Designing a minibinder against an exposed strand of a glyoxalase-family enzyme

How does a protein grip a strand built partly of glycine and alanine, with charged side chains all around it? Such a site offers backbone hydrogen bonds but little hydrophobic bulk, and water competes for every polar group. This is the problem posed by our target, a catechol 2,3-dioxygenase-like lactoylglutathione lyase family enzyme from Sphingomonadales.

The target sequence: MIRGFHHVAVSTPDLERFVDHYERWFGFVRVADGGWEADNERIGRMVQLPGSSARYAMIRLGSFYMEVFQYLDPVGTRFERRMCDPGLIHICLYVDDAWAEYERLSALGMAFHCPPGGSGTLLATYGRDCDGNVVELLQVIAEDNPFPFQDKGAPAAPDAAQAAPSSLK

The starting minibinder, 86 residues long: SEEEENKEQKEAIQTVFKVVQEASKGQKGSSYSVMLESKNTLLVRVDFLGRTFIKRVQRENWGDEEYLEELYEEIKEFHKEAKRLQ

All structures and outcomes here come from computation, and none has been measured.

The binder's first strand pairs with the target, joining Tyr32, Val34 and Leu36 to the backbone of target Gly35, Asp33 and Val31. The preceding loop meets target Glu37 through Asn40, and the first helix rests alongside. Each mutant is made from, and compared with, the best design so far, called the reference.

What happens with Gly29→Gln + Val34→Tyr? Predicted affinity decreases sharply. In the reference, the backbone of loop residue Gly29 hydrogen-bonds to target Ala38 and Asn40, while Val34 pairs with target Asp33. The mutant cannot be placed reliably, so its contacts are unknown. Larger side chains may disturb these backbone pairings, though either edit could be responsible.

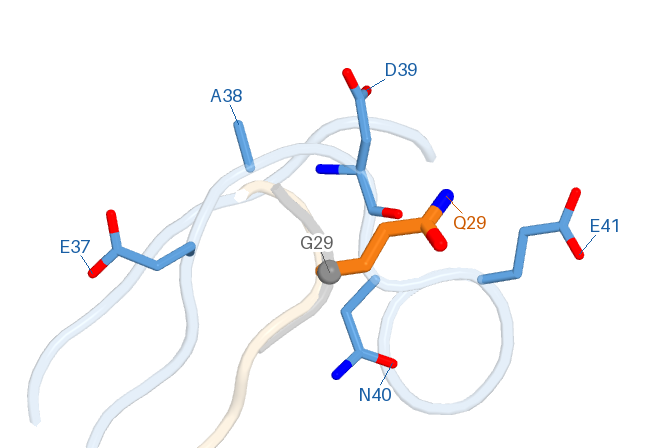
Gly29→Gln is laid onto the reference pose near target Glu37 through Glu41, with the old side chain gray, the new one orange and target residues blue. Each close-up shows one of several predicted models, with close polar atoms joined by dashes; only those that persist from model to model count as bonds in the text.

How about Gln9→Asn + Lys28→Ala + Gly29→Asn? The calculation strongly disfavors it and finds no dependable pose. Binder Gln9 has no steady contact to lose, but Lys28 forms a salt bridge with target Asp39 that alanine cannot make. That loss may matter, as may replacing the flexible glycine next door.

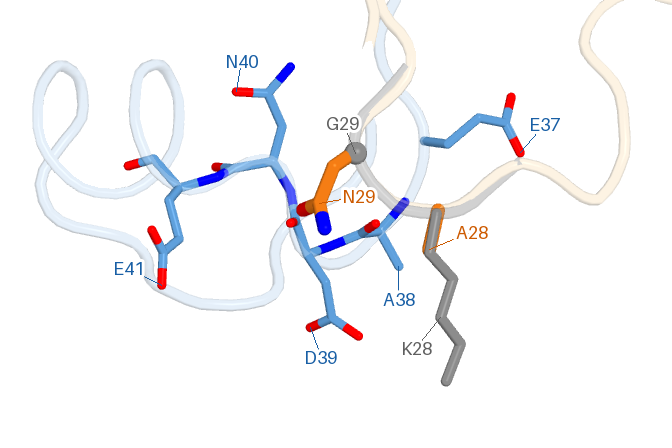
Gly29→Asn + Lys28→Ala is overlaid on the reference pose beside target Glu37 through Glu41.

What would you expect of Tyr32→Ala + Leu36→Met? By the model, this mutant is much less likely to bind, and its placement is uncertain. Besides pairing through its backbone, binder Tyr32 lies against target Gly35 and Glu37 and hydrogen-bonds to the latter. Glycine leaves room for a ring to lie flat on a strand, a surface that alanine cannot cover. The methionine, opposite target Val31, may also contribute.

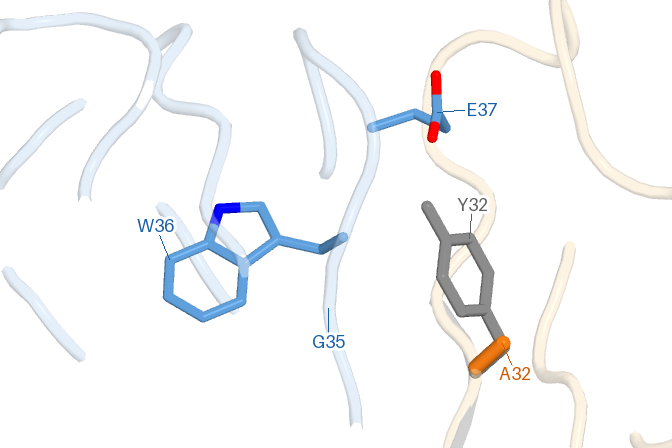
Tyr32→Ala is set on the reference pose with target Gly35, Trp36 and Glu37.

Which way does Lys28→Gly + Ser31→Glu + Lys39→Pro go? It is expected to hurt greatly, and no convincing complex emerges. The binder gives up its bridge to target Asp39, and Ser31, which touches target Trp36, becomes an acid near an already acidic loop. Charge is a plausible cause, although proline could also distort the binder's loop at position 39, which has no steady target contact.

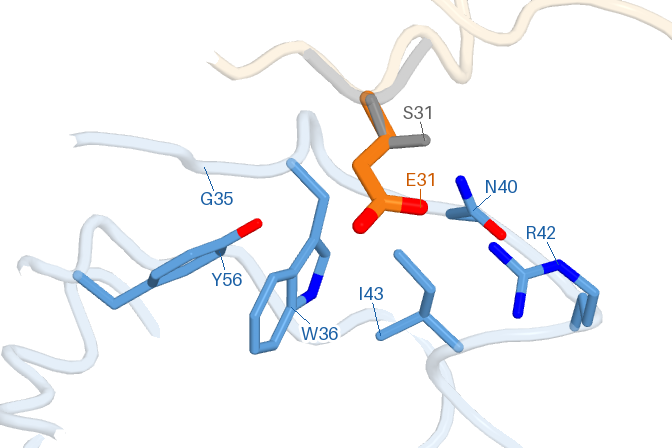
Ser31→Glu is overlaid on the reference pose near target Trp36, Asn40, Arg42 and Ile43.

And Ile13→Leu + Ser30→Lys? Predicted affinity falls steeply. Helix residue Ile13 nestles against target Val31, Ala32 and Asp33, and loop residue Ser30 pairs with the backbone of target Glu37. Leucine's different branching may fit poorly, or lysine may unsettle the loop, but without a trustworthy pose we cannot tell.

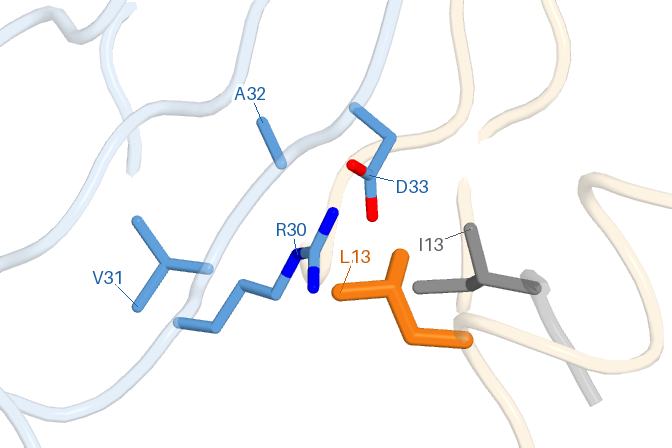
Ile13→Leu appears with target Arg30, Val31, Ala32 and Asp33.

What does Gln14→Lys + Gln21→Glu + Ser31→Gln do? It is favored by the calculation and becomes the reference. On the helix, Gln21 only grazes target Arg55, whereas Glu21 lies against it in a salt bridge. On the strand, Gln31 keeps serine's contact with target Trp36, reaches Ile43 and hydrogen-bonds to Arg42. Binder Tyr32 also gains a hydrogen bond to target Arg55. Lys14, however, replaces a barely engaged glutamine with a positive charge near target Arg30. The better charge match at 21 and longer reach at 31 probably outweigh this, though no edit is tested alone.

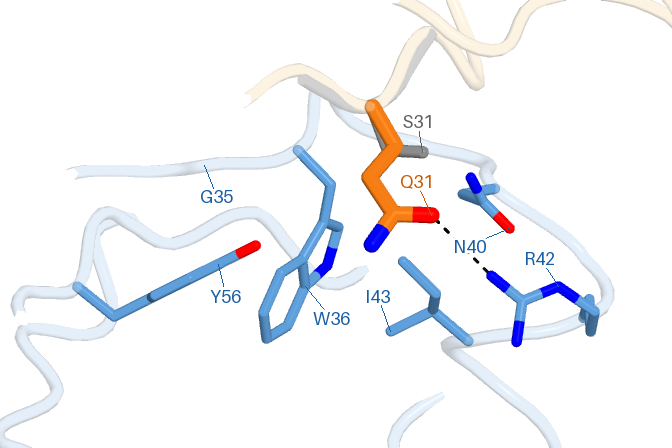
Ser31→Gln is shown among target Trp36, Asn40, Arg42, Ile43 and Tyr56.

How does Phe17→Ile + Ser33→Ala + Met35→Glu compare? The model makes it far less likely to bind, with no clear docking position. Binder Phe17 spreads over target Asp33, Gly34 and Arg55, Ser33 only brushes the target, and Met35 covers target Ala32. Losing the flat ring could be costly, as could putting a carboxylate against an alanine methyl group.

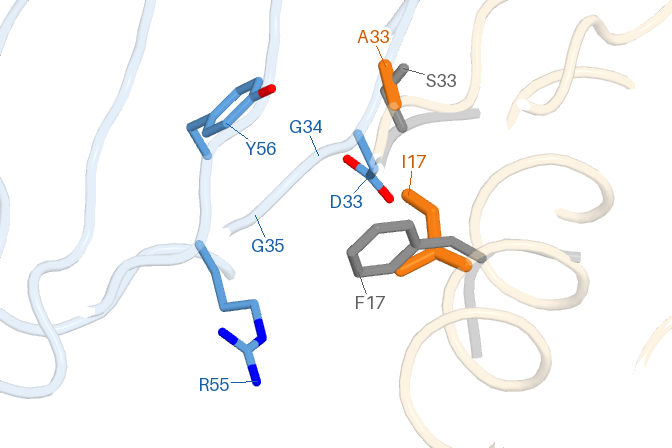
Phe17→Ile + Ser33→Ala is laid onto the reference pose near target Asp33, Gly34, Arg55 and Tyr56.

What follows from Glu21→Gly + Gly29→Asn + Ser30→Arg? Predicted affinity decreases greatly, and the binder sits differently. Gly21 loses the bridge to target Arg55. Asn29 bonds to the backbone of target Glu37, replacing glycine's bonds to Ala38 and Asn40. Position 30 shifts its backbone pairing from target Glu37 to Gly35, and its arginine bridges to Asp33 while approaching the positive Arg55. The new salt bridge apparently cannot repay what the rearrangement costs.

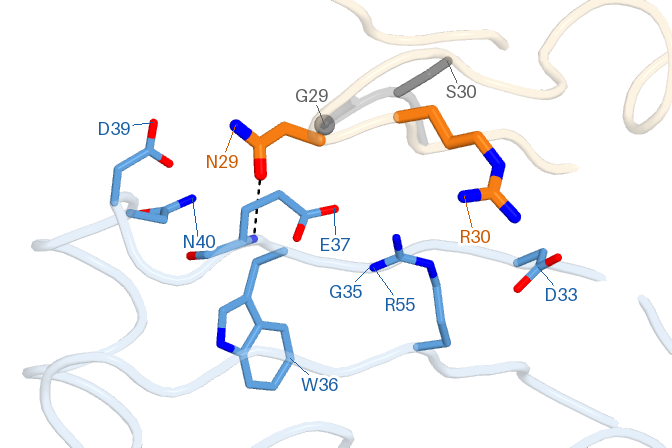
Gly29→Asn + Ser30→Arg is shown near target Asp33, Gly35, Glu37 and Arg55, with the reference laid onto the mutant's pose.

What about Lys28→Val alone? It is heavily disfavored, leaving the model unsure where the binder belongs. Lys28 both leans on target Asp39 and pairs with its charge, while valine is short and neutral. This time the loss belongs to one position, probably through the salt bridge, although a branched side chain may also strain the loop.

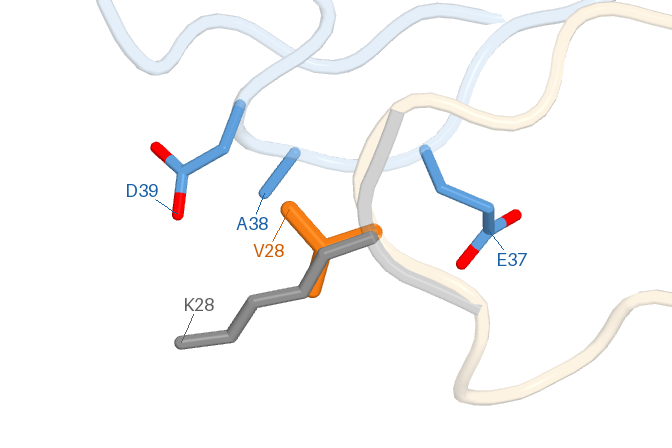
Lys28→Val is set on the reference pose beside target Glu37, Ala38 and Asp39.

Where does Lys14→Asn + Phe17→Leu + Val34→Ala lead? It is expected to hurt badly, and gives no reliable pose. Removing the positive charge near target Arg30 might bring relief, but leucine lacks the aromatic face that covers target Gly34. Alanine also favors strands less than valine does, which may loosen the pairing with target Asp33.

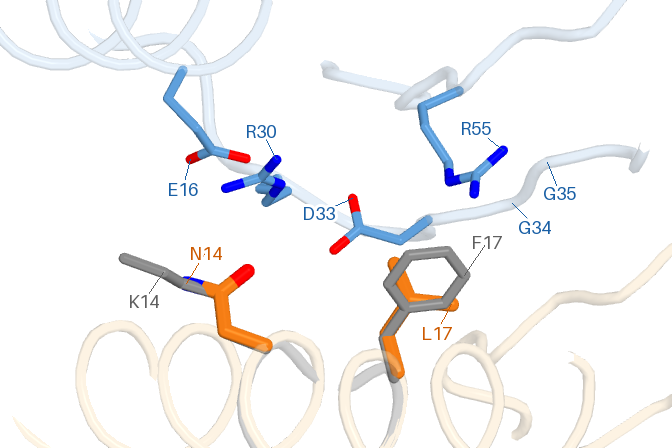
Phe17→Leu + Lys14→Asn is overlaid on the reference pose near target Glu16, Arg30, Asp33, Gly34 and Arg55.

What do you make of Glu2→Gln + Ala12→Gly? Predicted affinity increases, and both edits pass into the reference. These positions lie in the binder's first helix, and neither touches the target steadily before or after. The contacts do not explain the gain.

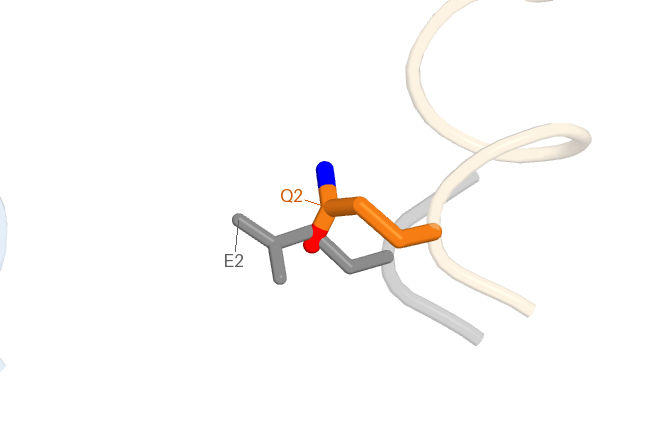
Glu2→Gln is shown with no target residue close enough to draw.

How does Ile13→Val + Lys14→Arg + Val34→Tyr fare? The calculation disfavors it by a wide margin and cannot settle on a complex. Valine trims the side chain resting on target Val31 and Asp33. Binder Lys14 now bridges to target Glu16 while staying near Arg30, and arginine keeps that charge but alters its shape. Tyrosine adds bulk opposite target Asp33, again alongside other edits, so the blame cannot be divided.

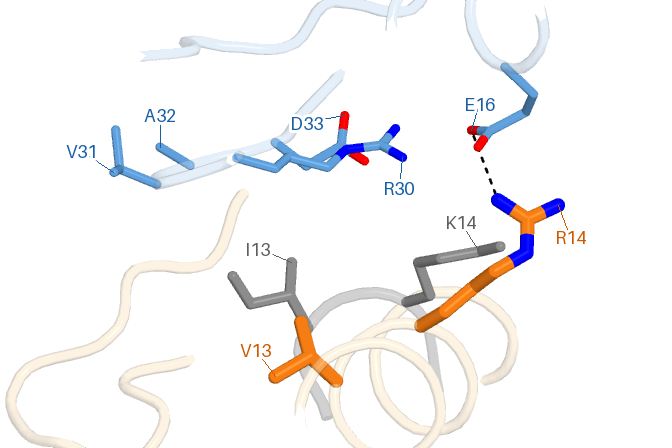
Lys14→Arg + Ile13→Val appears with target Glu16 and Arg30 through Asp33.

What is the effect of Tyr32→His? By the model, binding becomes much less likely, and the pose is unresolved. Tyrosine covers target Gly35 and Glu37 while hydrogen-bonding to both Glu37 and Arg55. Histidine is also aromatic and polar, but its smaller ring presumably cannot span the same partners.

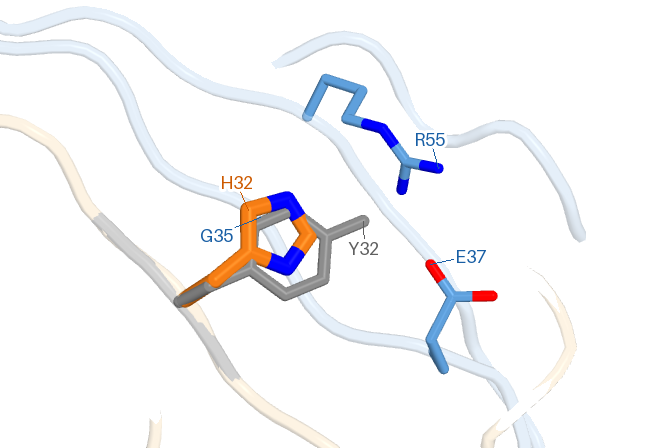
Tyr32→His is laid onto the reference pose with target Gly35, Glu37 and Arg55.

And Lys14→Arg + Phe17→His? Predicted affinity drops a long way, with no credible placement. Arginine puts a broader cation near target Glu16 and Arg30, and histidine offers a smaller, more polar ring to target Asp33, Gly34 and Arg55. Every mutant lacking Phe17 has fared poorly, which suggests that its ring matters, though it has never been changed alone.

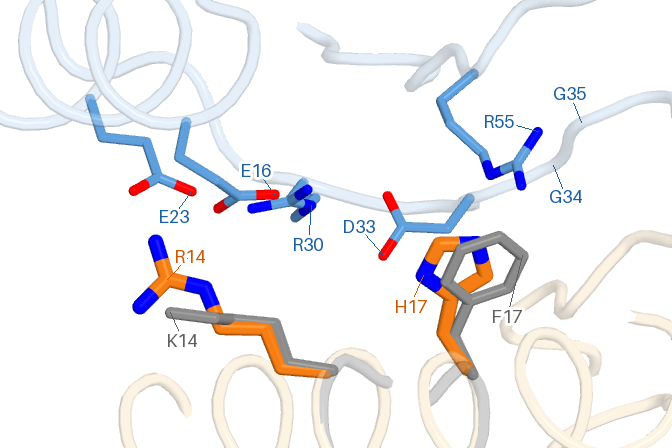
Phe17→His + Lys14→Arg is set on the reference pose near target Glu16, Arg30, Asp33, Gly34 and Arg55.

What does Gly29→Asn do by itself? It is strongly disfavored by the calculation. Yet Asn29 keeps the backbone hydrogen bonds to target Ala38 and Asn40, so the contacts offer no explanation. Perhaps this loop needs a conformation or a closeness that comes most easily to glycine, which would also fit the earlier glutamine mutant.

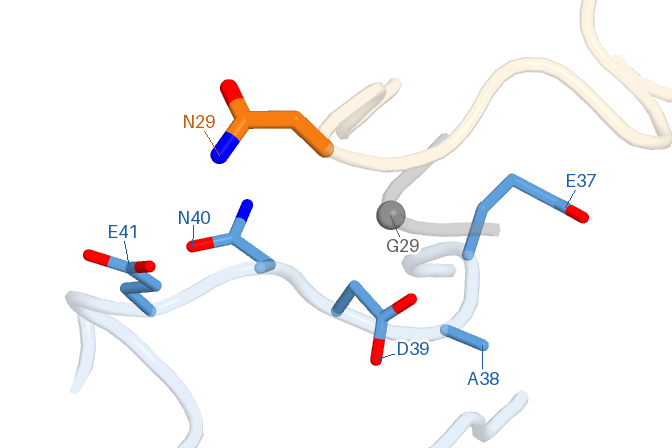
Gly29→Asn is shown beside target Glu37 through Glu41.

How would Gln27→Met + Val34→Arg turn out? It is expected to hurt severely, and its contacts cannot be read with confidence. Loop residue Gln27 merely skims target Glu37, while Val34 pairs with target Asp33. Arginine might seem a natural partner for aspartate, but this contact runs between backbones, where valine's preference for strands may count for more. The methionine could share the blame.

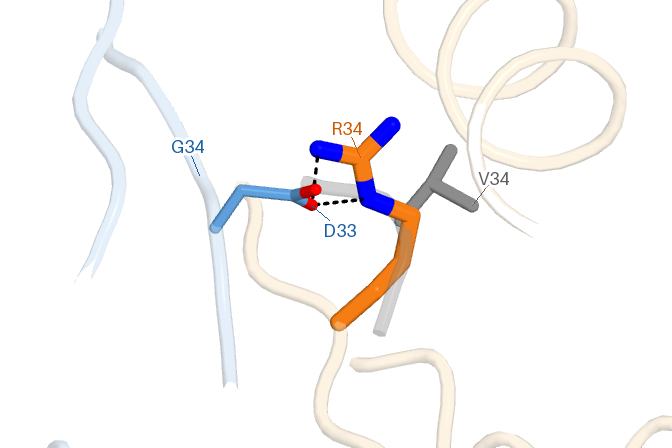
Val34→Arg appears with target Asp33 and Gly34.

What happens with Lys10→Ala? Predicted affinity increases greatly, and this mutant becomes the reference. Helix residue Lys10 forms salt bridges with target Asp20 and Glu23. Alanine gives these up and settles against target Arg30, which binder Ile13 now touches too. Exposed salt bridges often yield little net energy, and a small neutral side chain plausibly lets the helix fit more snugly against the arginine.

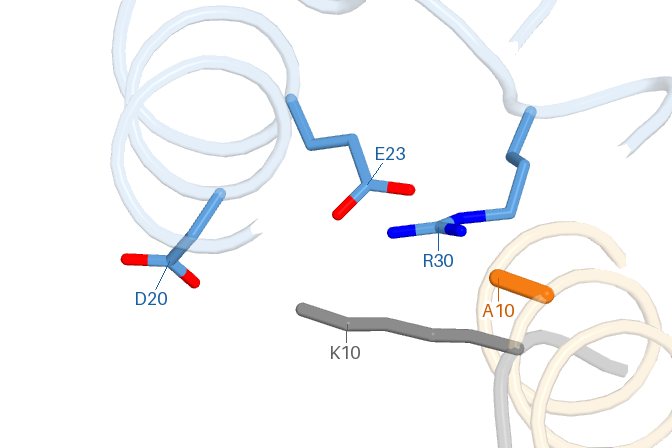
Lys10→Ala is shown with target Asp20, Glu23 and Arg30.

The best design overall therefore carries Glu2→Gln + Lys10→Ala + Ala12→Gly + Gln14→Lys + Gln21→Glu + Ser31→Gln, and by the model it is far more likely to bind than the start.

Its sequence: SQEEENKEQAEGIKTVFKVVEEASKGQKGSQYSVMLESKNTLLVRVDFLGRTFIKRVQRENWGDEEYLEELYEEIKEFHKEAKRLQ

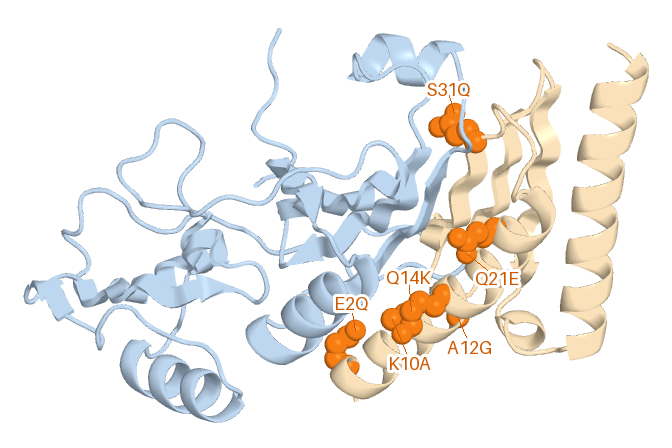
The whole final complex shows the target in pale blue and the binder in pale orange, with side chains that differ from the start as orange spheres.

So what does this target want from a binder? The predictions favor backbone pairing through binder Tyr32, Val34 and Leu36, extended by Gly29 and Ser30 in the loop. Single edits give the firmest lessons: lysine at 28 facing target Asp39, glycine at 29, tyrosine at 32 between target Glu37 and Arg55, and a small alanine at 10 against target Arg30. Combined edits suggest, less certainly, hydrophobic Ile13, Phe17 and Met35 over the target strand, an acid at 21 for target Arg55, and glutamine at 31 reaching target Arg42 and Ile43.

The predictions argue against adding a side chain at 29, shrinking the ring at 32 or removing the charge at 28, and more tentatively against replacing Phe17 or Val34. They favor judging each salt bridge by its surroundings, since the best design keeps the one at binder position 28 and does without those at position 10.